# Reading a nanobody interface on a peptidylprolyl isomerase

The target is an ecdysozoan peptidylprolyl isomerase, or possibly one domain of it. Its site combines an aromatic pocket with neighboring loops.

Target sequence: MSVEIETMSEGDKSTFPKDGQKVSCHYVLTLQNGKKVDSSRDRGRPFQFTMGKNEVIKGWENGLARMSVGQRAKVTIQPDMGYGSHGVPGCIPPNSVLTFDIELLRVD

Starting nanobody: EVQLVESGGGQVETGGSLRLSCQASGSTFSLFNIAWFRQRPGKEREFVATIKSKDGSTTYGSSVKGRFTISRDNAKSTVYLQMNSLKPEDTAVYYCYAADPVRASWGQGTQVTVSS

Predicted structure:
């Protein structure tokens, strides 16, 4: 419920990120009002982080653990798994539902 | 990941000033919007001030506008909160908060006590 995944393109259905592994992905963040807030695609290089190290919001850890390599999905994150009542001042309002278009490229 | 360490809290008389510091470690300081939040006794955390990473623009909560100034020193990976004309109502634990669109970190907080 707090993290919903709608597959746009299927992955391999066998390689899922595990704690300690480095994840490479592309993402586009859109708010419910349609505003694009951020995009790794606009920067022209994948975003990388390590699973299980609290490097990303809770909704990302939950969502990417349920995605396989090659999958592209719309990942909708409720505030309790995102930025809650604090938001990202100047960027993401309080209590925002986050819509991420995430493509999982590789796991190392 | 980014780690945040607040300092500069303490006890001060009404009308006094304090400067809080939030020093970031972990090498990604320039990418984060930095904010100060505070938690007054018996209240939820409330927004105080923010400074954007992109253009350095600042925004203030209505109760502190005109009295508090946020600034950043990228060379020292530090954000400051200059607090002037302090009132007893400003007594709170002040938290540094670093966030970008995919991650966030809170500091442990620093106590500010304003006595009458």
């Amino acid at each position: 419920m707090s993290v919903e995944i709608e597959t746009m393109s299927e992955g391999d259905k066998s390689t899922f990120p595990k704690d300690g592994q480095k994840v490479s992905c592309h993402y586009v963040l859109t708010l419910q009002n349609g505003k694009k807030v951020d995009s790794s695609r606009d920067r022209g290089r994948p975003f990388q982080f390590t699973m299980g190290k609290n490097e990303v919001i809770k909704g990302w850890e939950n969502g990417l653990a349920r995605m396989s390599v090659g999958q592209r999905a719309k990942v909708t994150i409720q505030p309790d798994m995102g930025y809650g009542s604090h938001g990202v001042p100047g960027c993401i309002p309080p209590n925002s539902v986050l819509t991420f278009d995430i493509e999982l490229l590789r796991v190392d | 990941e980014v780690q945040l360490v607040e300092s500069g809290g303490g006890q001060v008389e009404t009308g006094g000033s304090l400067r809080l510091s939030c020093q970031a470690s972990g090498s990604t300081f320039s990418l984060f919007n930095i904010a100060w939040f505070r938690q007054r006794p018996g209240k939820e955390r409330e927004f105080v001030a923010t400074i954007k990473s992109k253009d350095g623009s600042t925004t203030y909560g209505s109760s502190v506008k005109g009295r508090f100034t946020i600034s950043r020193d990228n060379a020292k990976s530090t954000v400051y909160l200059q607090m002037n004309s302090l009132k007893p109502e400003d007594t709170a634990v002040y938290y540094c908060y670093a966030a970008d669109p995919v991650r966030a970190s809170w500091g442990q907080g620093t106590q500010v006590t304003v006595s009458s």

The target's pocket includes Tyr27, Phe47, Trp60, Tyr83 and Phe100, with Asp38 nearby and loops carrying Glu55 to Ile57 and His86 to Ile92. Numbering is sequential along each chain, not by an antibody scheme. All structures and outcomes here are computed, and none is measured.

Each trial alters the incumbent, the best design so far. Substituted residues belong to the binder, and the residues they touch belong to the target.

## Trial 1

Val102 in CDR3 sits among target Tyr27, Phe47, Trp60 and Phe100. How would Val102Met change the interaction?

It is predicted to weaken it, so the starting design stays. No reliable bound structure emerges; methionine may be too long for this pocket.

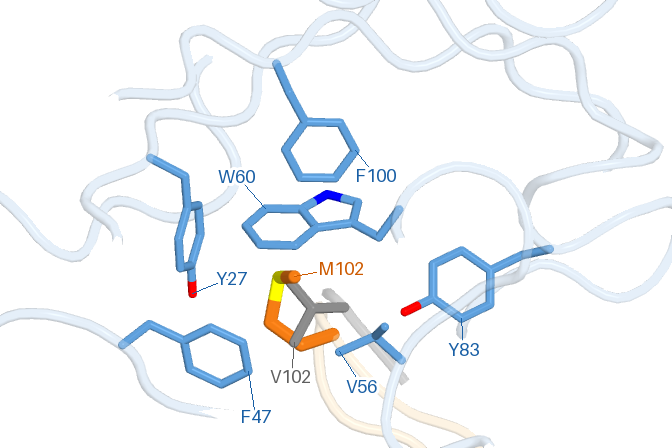
Val102Met near Tyr27, Phe47 and Trp60, with the old side chain gray, the new one orange and target residues blue. These views use one predicted model apiece and draw its polar contacts as dashes; the text counts only contacts that most of the models share.

## Trial 2

Pro101 in CDR3 rests against target Asp38, and its backbone hydrogen-bonds to Tyr83. Would skipping Pro101Ser mean missing a better binder?

Yes, predicted binding improves greatly, and this becomes the incumbent. Serine keeps both contacts and adds hydrogen bonds to target Tyr27 and Asp38. Its small hydroxyl probably satisfies polar groups that proline's ring cannot.

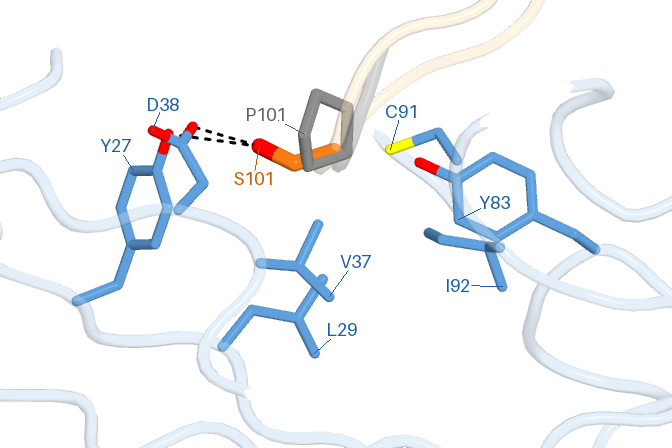
Pro101Ser beside target Tyr27, Asp38 and Tyr83.

## Trial 3

Ala35 in CDR1 lies against target Pro89. What would you expect Ala35Glu to do to binding?

It should weaken it sharply, and the incumbent stands. Glutamate hydrogen-bonds to target His86 but leaves Pro89, as do the binder's Phe37 and Phe47, while binder Tyr97 loses its bond to Gly87. A larger, charged side chain seems to disrupt the nonpolar seat for that proline.

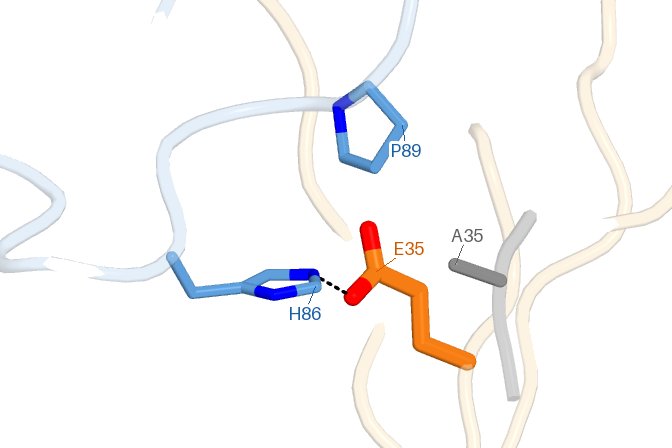
Ala35Glu with target His86 and Pro89.

## Trial 4

Val102 touches target Tyr27, Phe47 and Trp60, with backbone hydrogen bonds to Ile57 and Tyr83. How would Val102Thr affect the interaction?

Little change is predicted, so valine stays. Threonine keeps all these contacts, probably because it has nearly the same branched shape.

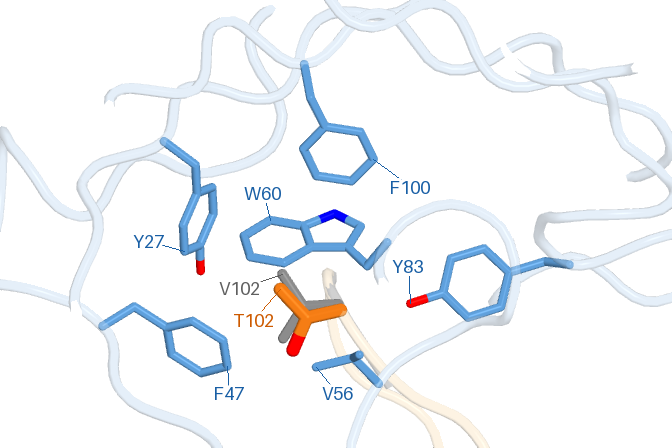
Val102Thr among target Tyr27, Phe47 and Trp60.

## Trial 5

Asp100 in CDR3 hydrogen-bonds to target Tyr83 through its backbone. Would leaving out Asp100Asn forfeit a better binder?

No, predicted binding declines, and aspartate stays. The backbone bond survives, and binder Arg103 even gains one to the backbone of target Glu55. The contacts do not explain the decline.

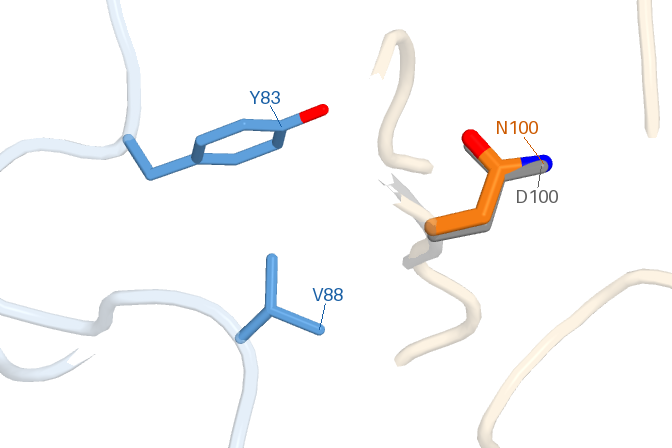
Asp100Asn near target Tyr83 and Val88.

## Trial 6

Lys52 in CDR2 touches target Gly90, Val102 occupies the pocket, and Ala104 in CDR3 touches Tyr83. What do you expect from Lys52Arg/Val102Thr/Ala104Glu?

Binding is predicted to strengthen, and all three pass into the new incumbent. Each position keeps its partners, and Thr102 also reaches target Phe100. Binder Tyr97 adds contact with His86, and binder Arg103 with target Phe47 and Val56. The fit may be closer overall, but no single substitution can be credited; Val102Thr alone made little difference.

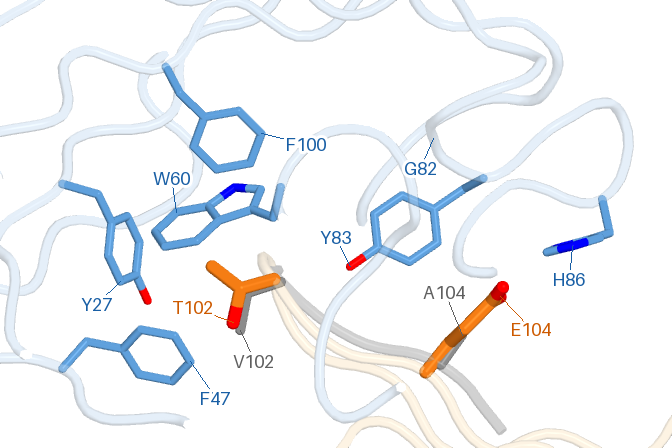
Val102Thr and Ala104Glu with target Tyr27, Trp60, Tyr83 and His86.

## Trial 7

Thr102 contacts target Tyr27, Phe47, Trp60 and Phe100. How would Thr102Trp change the interaction?

It would weaken it greatly in the prediction, so threonine stays. Tryptophan hydrogen-bonds to Tyr27 and touches Val56 but loses Trp60 and Phe100. Among other shifts, binder Ser101 loses its own bond to Tyr27. The large ring probably cannot fit without displacing its neighbors.

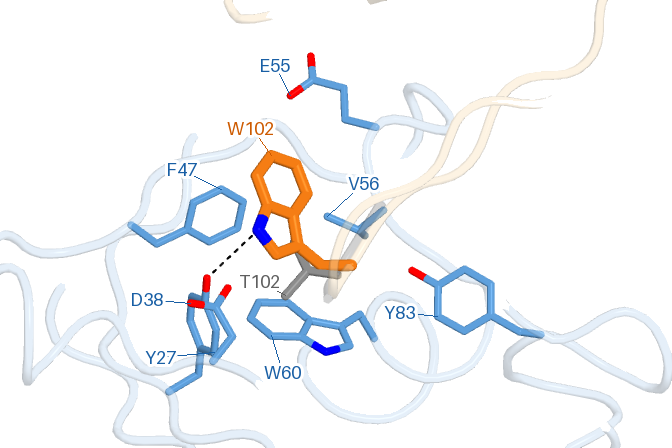
Thr102Trp among target Tyr27, Phe47, Val56 and Trp60.

## Trial 8

With Thr102 still in that aromatic pocket, would passing over Thr102Tyr mean missing a better binder?

No, modelled binding falls steeply, and the incumbent stands. Tyrosine keeps the backbone bonds but loses target Phe100, and binder Arg103 parts from target Phe47 and Val56. Excess bulk again seems to outweigh any benefit of aromatic packing.

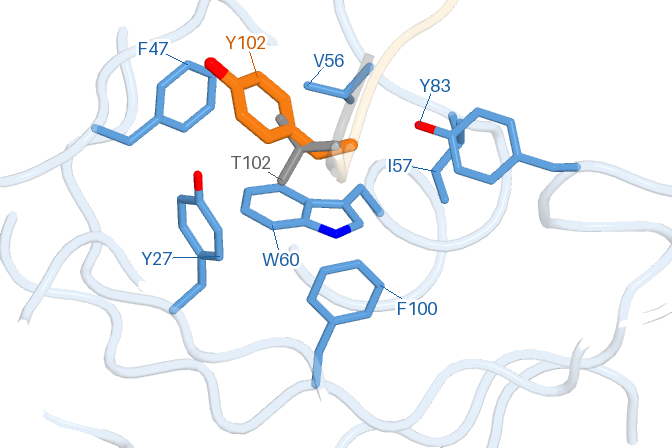
Thr102Tyr among target Tyr27, Phe47, Trp60 and Phe100.

## Trial 9

Tyr97 in CDR3 touches target His86 and Pro89 and hydrogen-bonds to the Gly87 backbone. What should Tyr97Asn do to binding, if anything?

Almost nothing is predicted to change, and tyrosine stays. Asparagine makes no lasting target contact, but binder Glu104 now touches and hydrogen-bonds to His86, which may compensate.

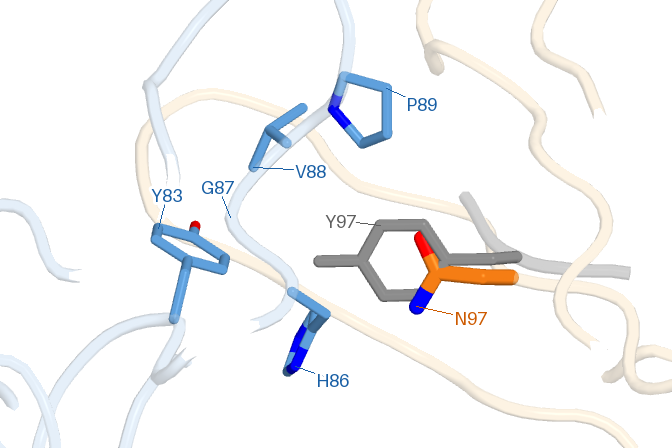
Tyr97Asn beside target His86, Gly87 and Pro89.

## Trial 10

Ser101 hydrogen-bonds to target Tyr27 and Asp38. How would Ser101Arg alter the interaction?

A large loss is predicted, so serine stays. The complex has no dependable model. Arginine could in principle pair with Asp38, but it is probably too large for this spot.

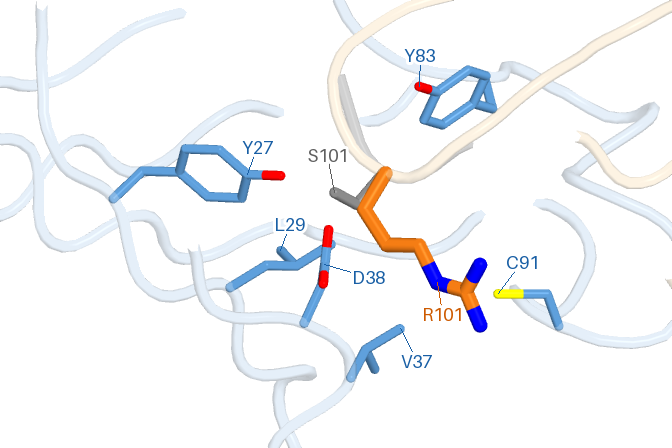
Ser101Arg near target Tyr27, Leu29 and Asp38.

## Trial 11

Tyr97 lies along the target's His86 to Pro89 stretch, Ala99 in CDR3 touches Val88, and Ser101 bonds to Tyr27 and Asp38. Would omitting Tyr97Val/Ala99Tyr/Ser101Tyr cost a better binder?

No, predicted binding is much poorer, and none is kept. The binder finds no convincing placement. The new rings may crowd the interface, though the three effects cannot be separated.

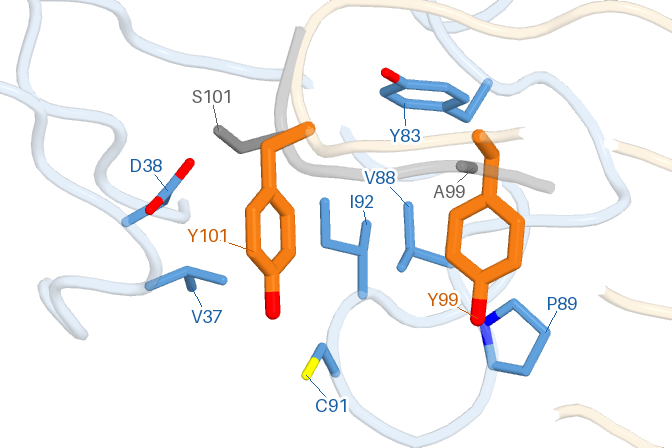
Ser101Tyr and Ala99Tyr near target Asp38, Tyr83 and Val88.

## Trial 12

Arg103 in CDR3 rests on target Phe47 and Val56, with a backbone hydrogen bond to Tyr83. What would you expect of Arg103Gly?

Weaker binding is expected, and arginine stays. Only the backbone bond remains, suggesting that the long side chain supplies useful packing at the pocket's edge.

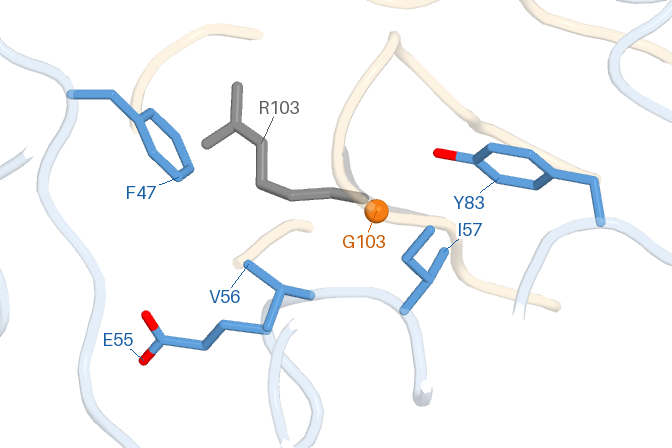
Arg103Gly with target Phe47, Val56 and Tyr83.

## Trial 13

The methyl group of Ala99 touches target Val88. How would Ala99Gly change the interaction?

It is predicted to strengthen it, making this the incumbent. Glycine only grazes Val88, but binder Tyr97 now reaches that residue. Binder Asn33 gains a hydrogen bond to the Pro89 backbone, and binder Glu104 one to His86. Removing the methyl may let the target's loop settle closer.

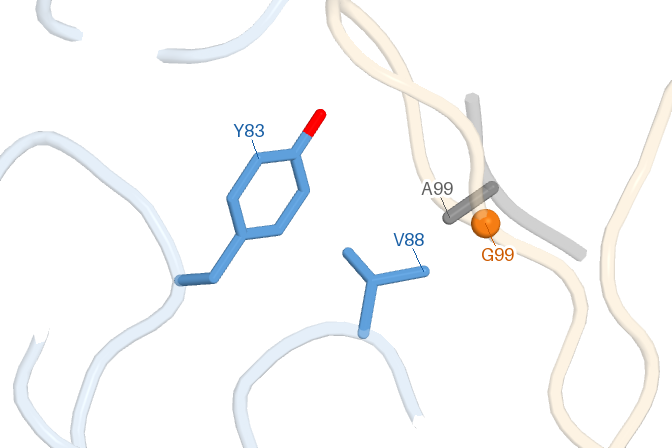
Ala99Gly beside target Tyr83 and Val88.

## Trial 14

Thr102 now touches target Tyr27, Phe47 and Trp60. Would skipping the reversion Thr102Val mean missing a better binder?

No, predicted binding is about the same, so threonine stays. Valine adds contact with target Phe100, while binder Arg103 loses contact with Glu55. Shape seems to matter more here than the hydroxyl.

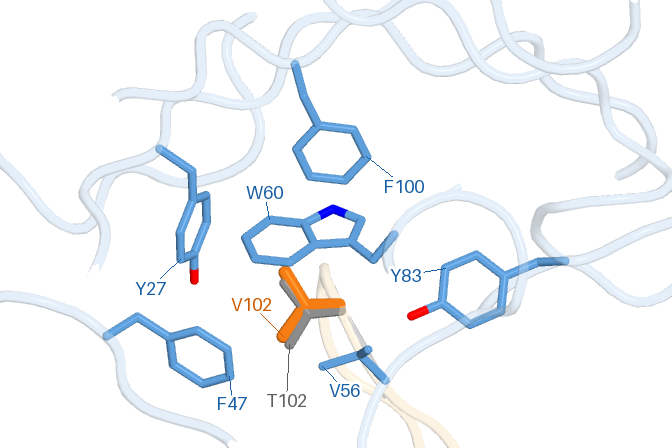
Thr102Val among target Tyr27, Phe47, Trp60 and Phe100.

## Trial 15

Ser101 still holds target Tyr27 and Asp38 by hydrogen bonds. What would Ser101Ile do to binding?

It should weaken it severely, and the incumbent stands. Isoleucine touches target Leu29, Val37, Asp38 and Phe100 and makes a backbone bond to Tyr83, but both of serine's hydrogen bonds are gone. Extra nonpolar contact apparently cannot make up for leaving those polar groups unpartnered.

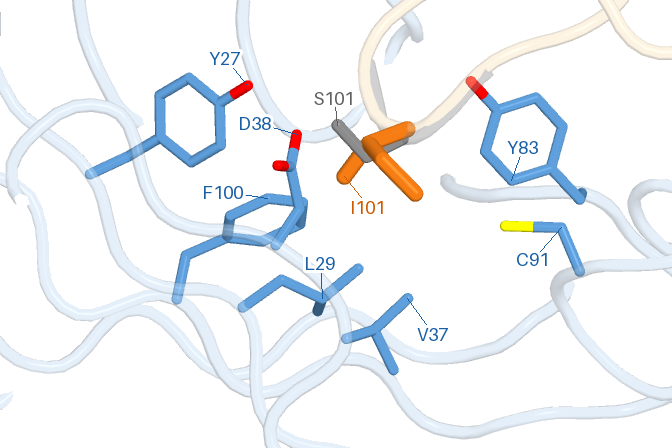
Ser101Ile near target Tyr27, Leu29, Val37 and Asp38.

## Trial 16

Tyr97 contacts target His86 through Pro89, Gly99 skims Val88, and Ser101 bonds to Tyr27 and Asp38. How would Tyr97Asn/Gly99Thr/Ser101Ala affect the interaction?

It is computed to weaken it greatly, with no trustworthy bound structure, and none is kept. Tyr97Asn alone was tolerated in an earlier incumbent, so added bulk at 99 or the missing hydroxyl at 101 seems likelier to blame, though neither is isolated.

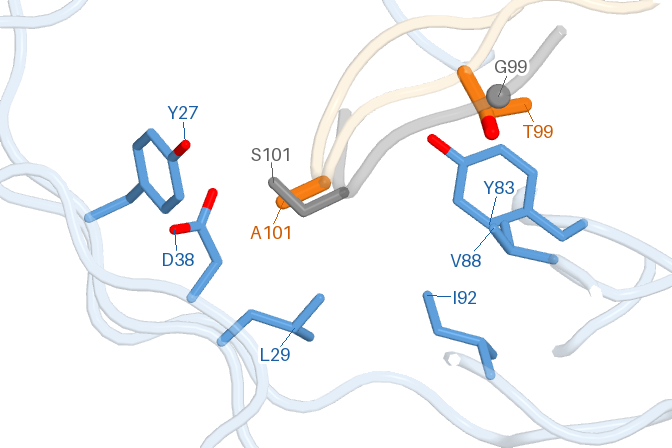
Ser101Ala and Gly99Thr near target Tyr27, Asp38 and Val88.

## Trial 17

Arg103 now lies against target Glu55 and Val56. Would dropping Arg103Thr mean missing a better binder?

No, predicted binding is far weaker, and arginine stays. The binder's position becomes uncertain. Since glycine cost less in an earlier incumbent, threonine may do harm beyond removing arginine's contacts, perhaps by branching next to the backbone.

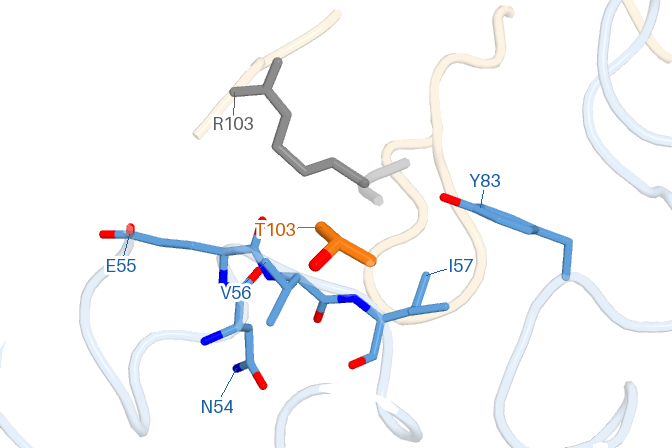
Arg103Thr laid onto the incumbent's pose, near target Glu55, Val56 and Tyr83.

## Trial 18

With Arg103 still against target Glu55 and Val56, what would you expect Arg103Val to do?

A large loss is expected, and the incumbent stands. Again no reliable complex emerges. Valine shares threonine's shape without its hydroxyl, supporting the idea that short, branched side chains fit poorly here.

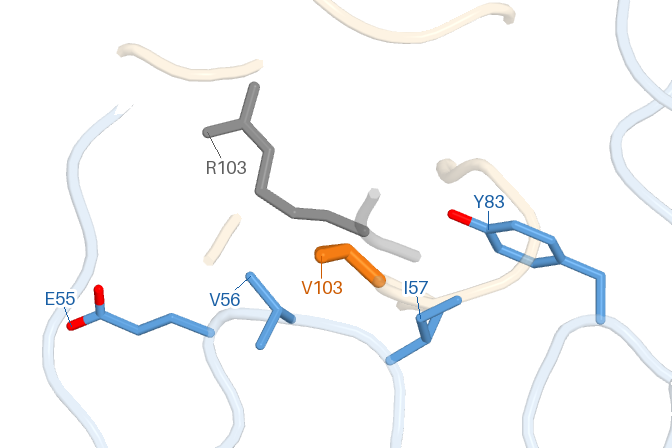
Arg103Val laid onto the incumbent's pose, near target Glu55, Val56 and Tyr83.

## The resulting design

The best design comes from trial 13 and carries Lys52Arg/Ala99Gly/Pro101Ser/Val102Thr/Ala104Glu. Its interface is confidently modelled, and it is predicted to bind far better than the start.

Final nanobody: EVQLVESGGGQVETGGSLRLSCQASGSTFSLFNIAWFRQRPGKEREFVATIRSKDGSTTYGSSVKGRFTISRDNAKSTVYLQMNSLKPEDTAVYYCYAGDSTRESWGQGTQVTVSS

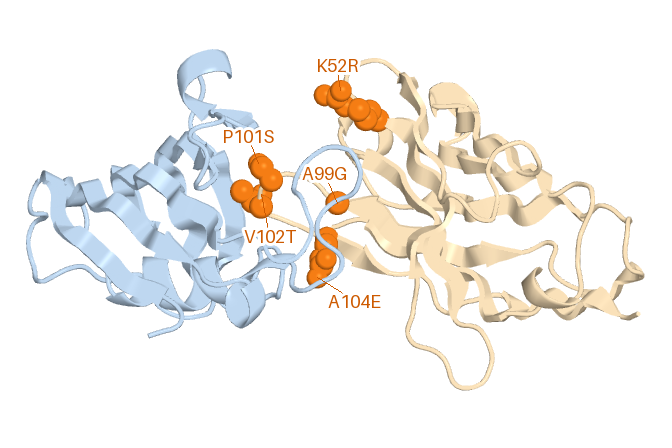
The final complex, with the target pale blue, the binder pale orange and side chains that differ from the start as orange spheres.

## What this target wants

The predictions favor a CDR3 that enters the pocket with small side chains and hydrogen-bonds through its backbone to target Ile57 and Tyr83. At binder position 101 they favor serine, whose hydroxyl meets target Tyr27 and Asp38; proline, arginine and isoleucine fare much worse. At 102 they favor compact, branched valine or threonine over methionine and, especially, tyrosine or tryptophan.

On either side, they favor aspartate over asparagine at 100, and arginine at 103 against target Glu55 and Val56. Glycine is best avoided at 103, and threonine and valine even more so.

The target's His86 to Gly90 loop supplies the other main surface. It meets binder Asn33, Ala35, Phe37, Phe47, Thr50, Tyr97 and Trp106, along with Arg52 and Glu104, whose separate contributions are unknown. Tyr97 appears replaceable by asparagine. Here the predictions favor leaving room for the loop, with glycine at 99 and small, nonpolar alanine rather than glutamate at 35.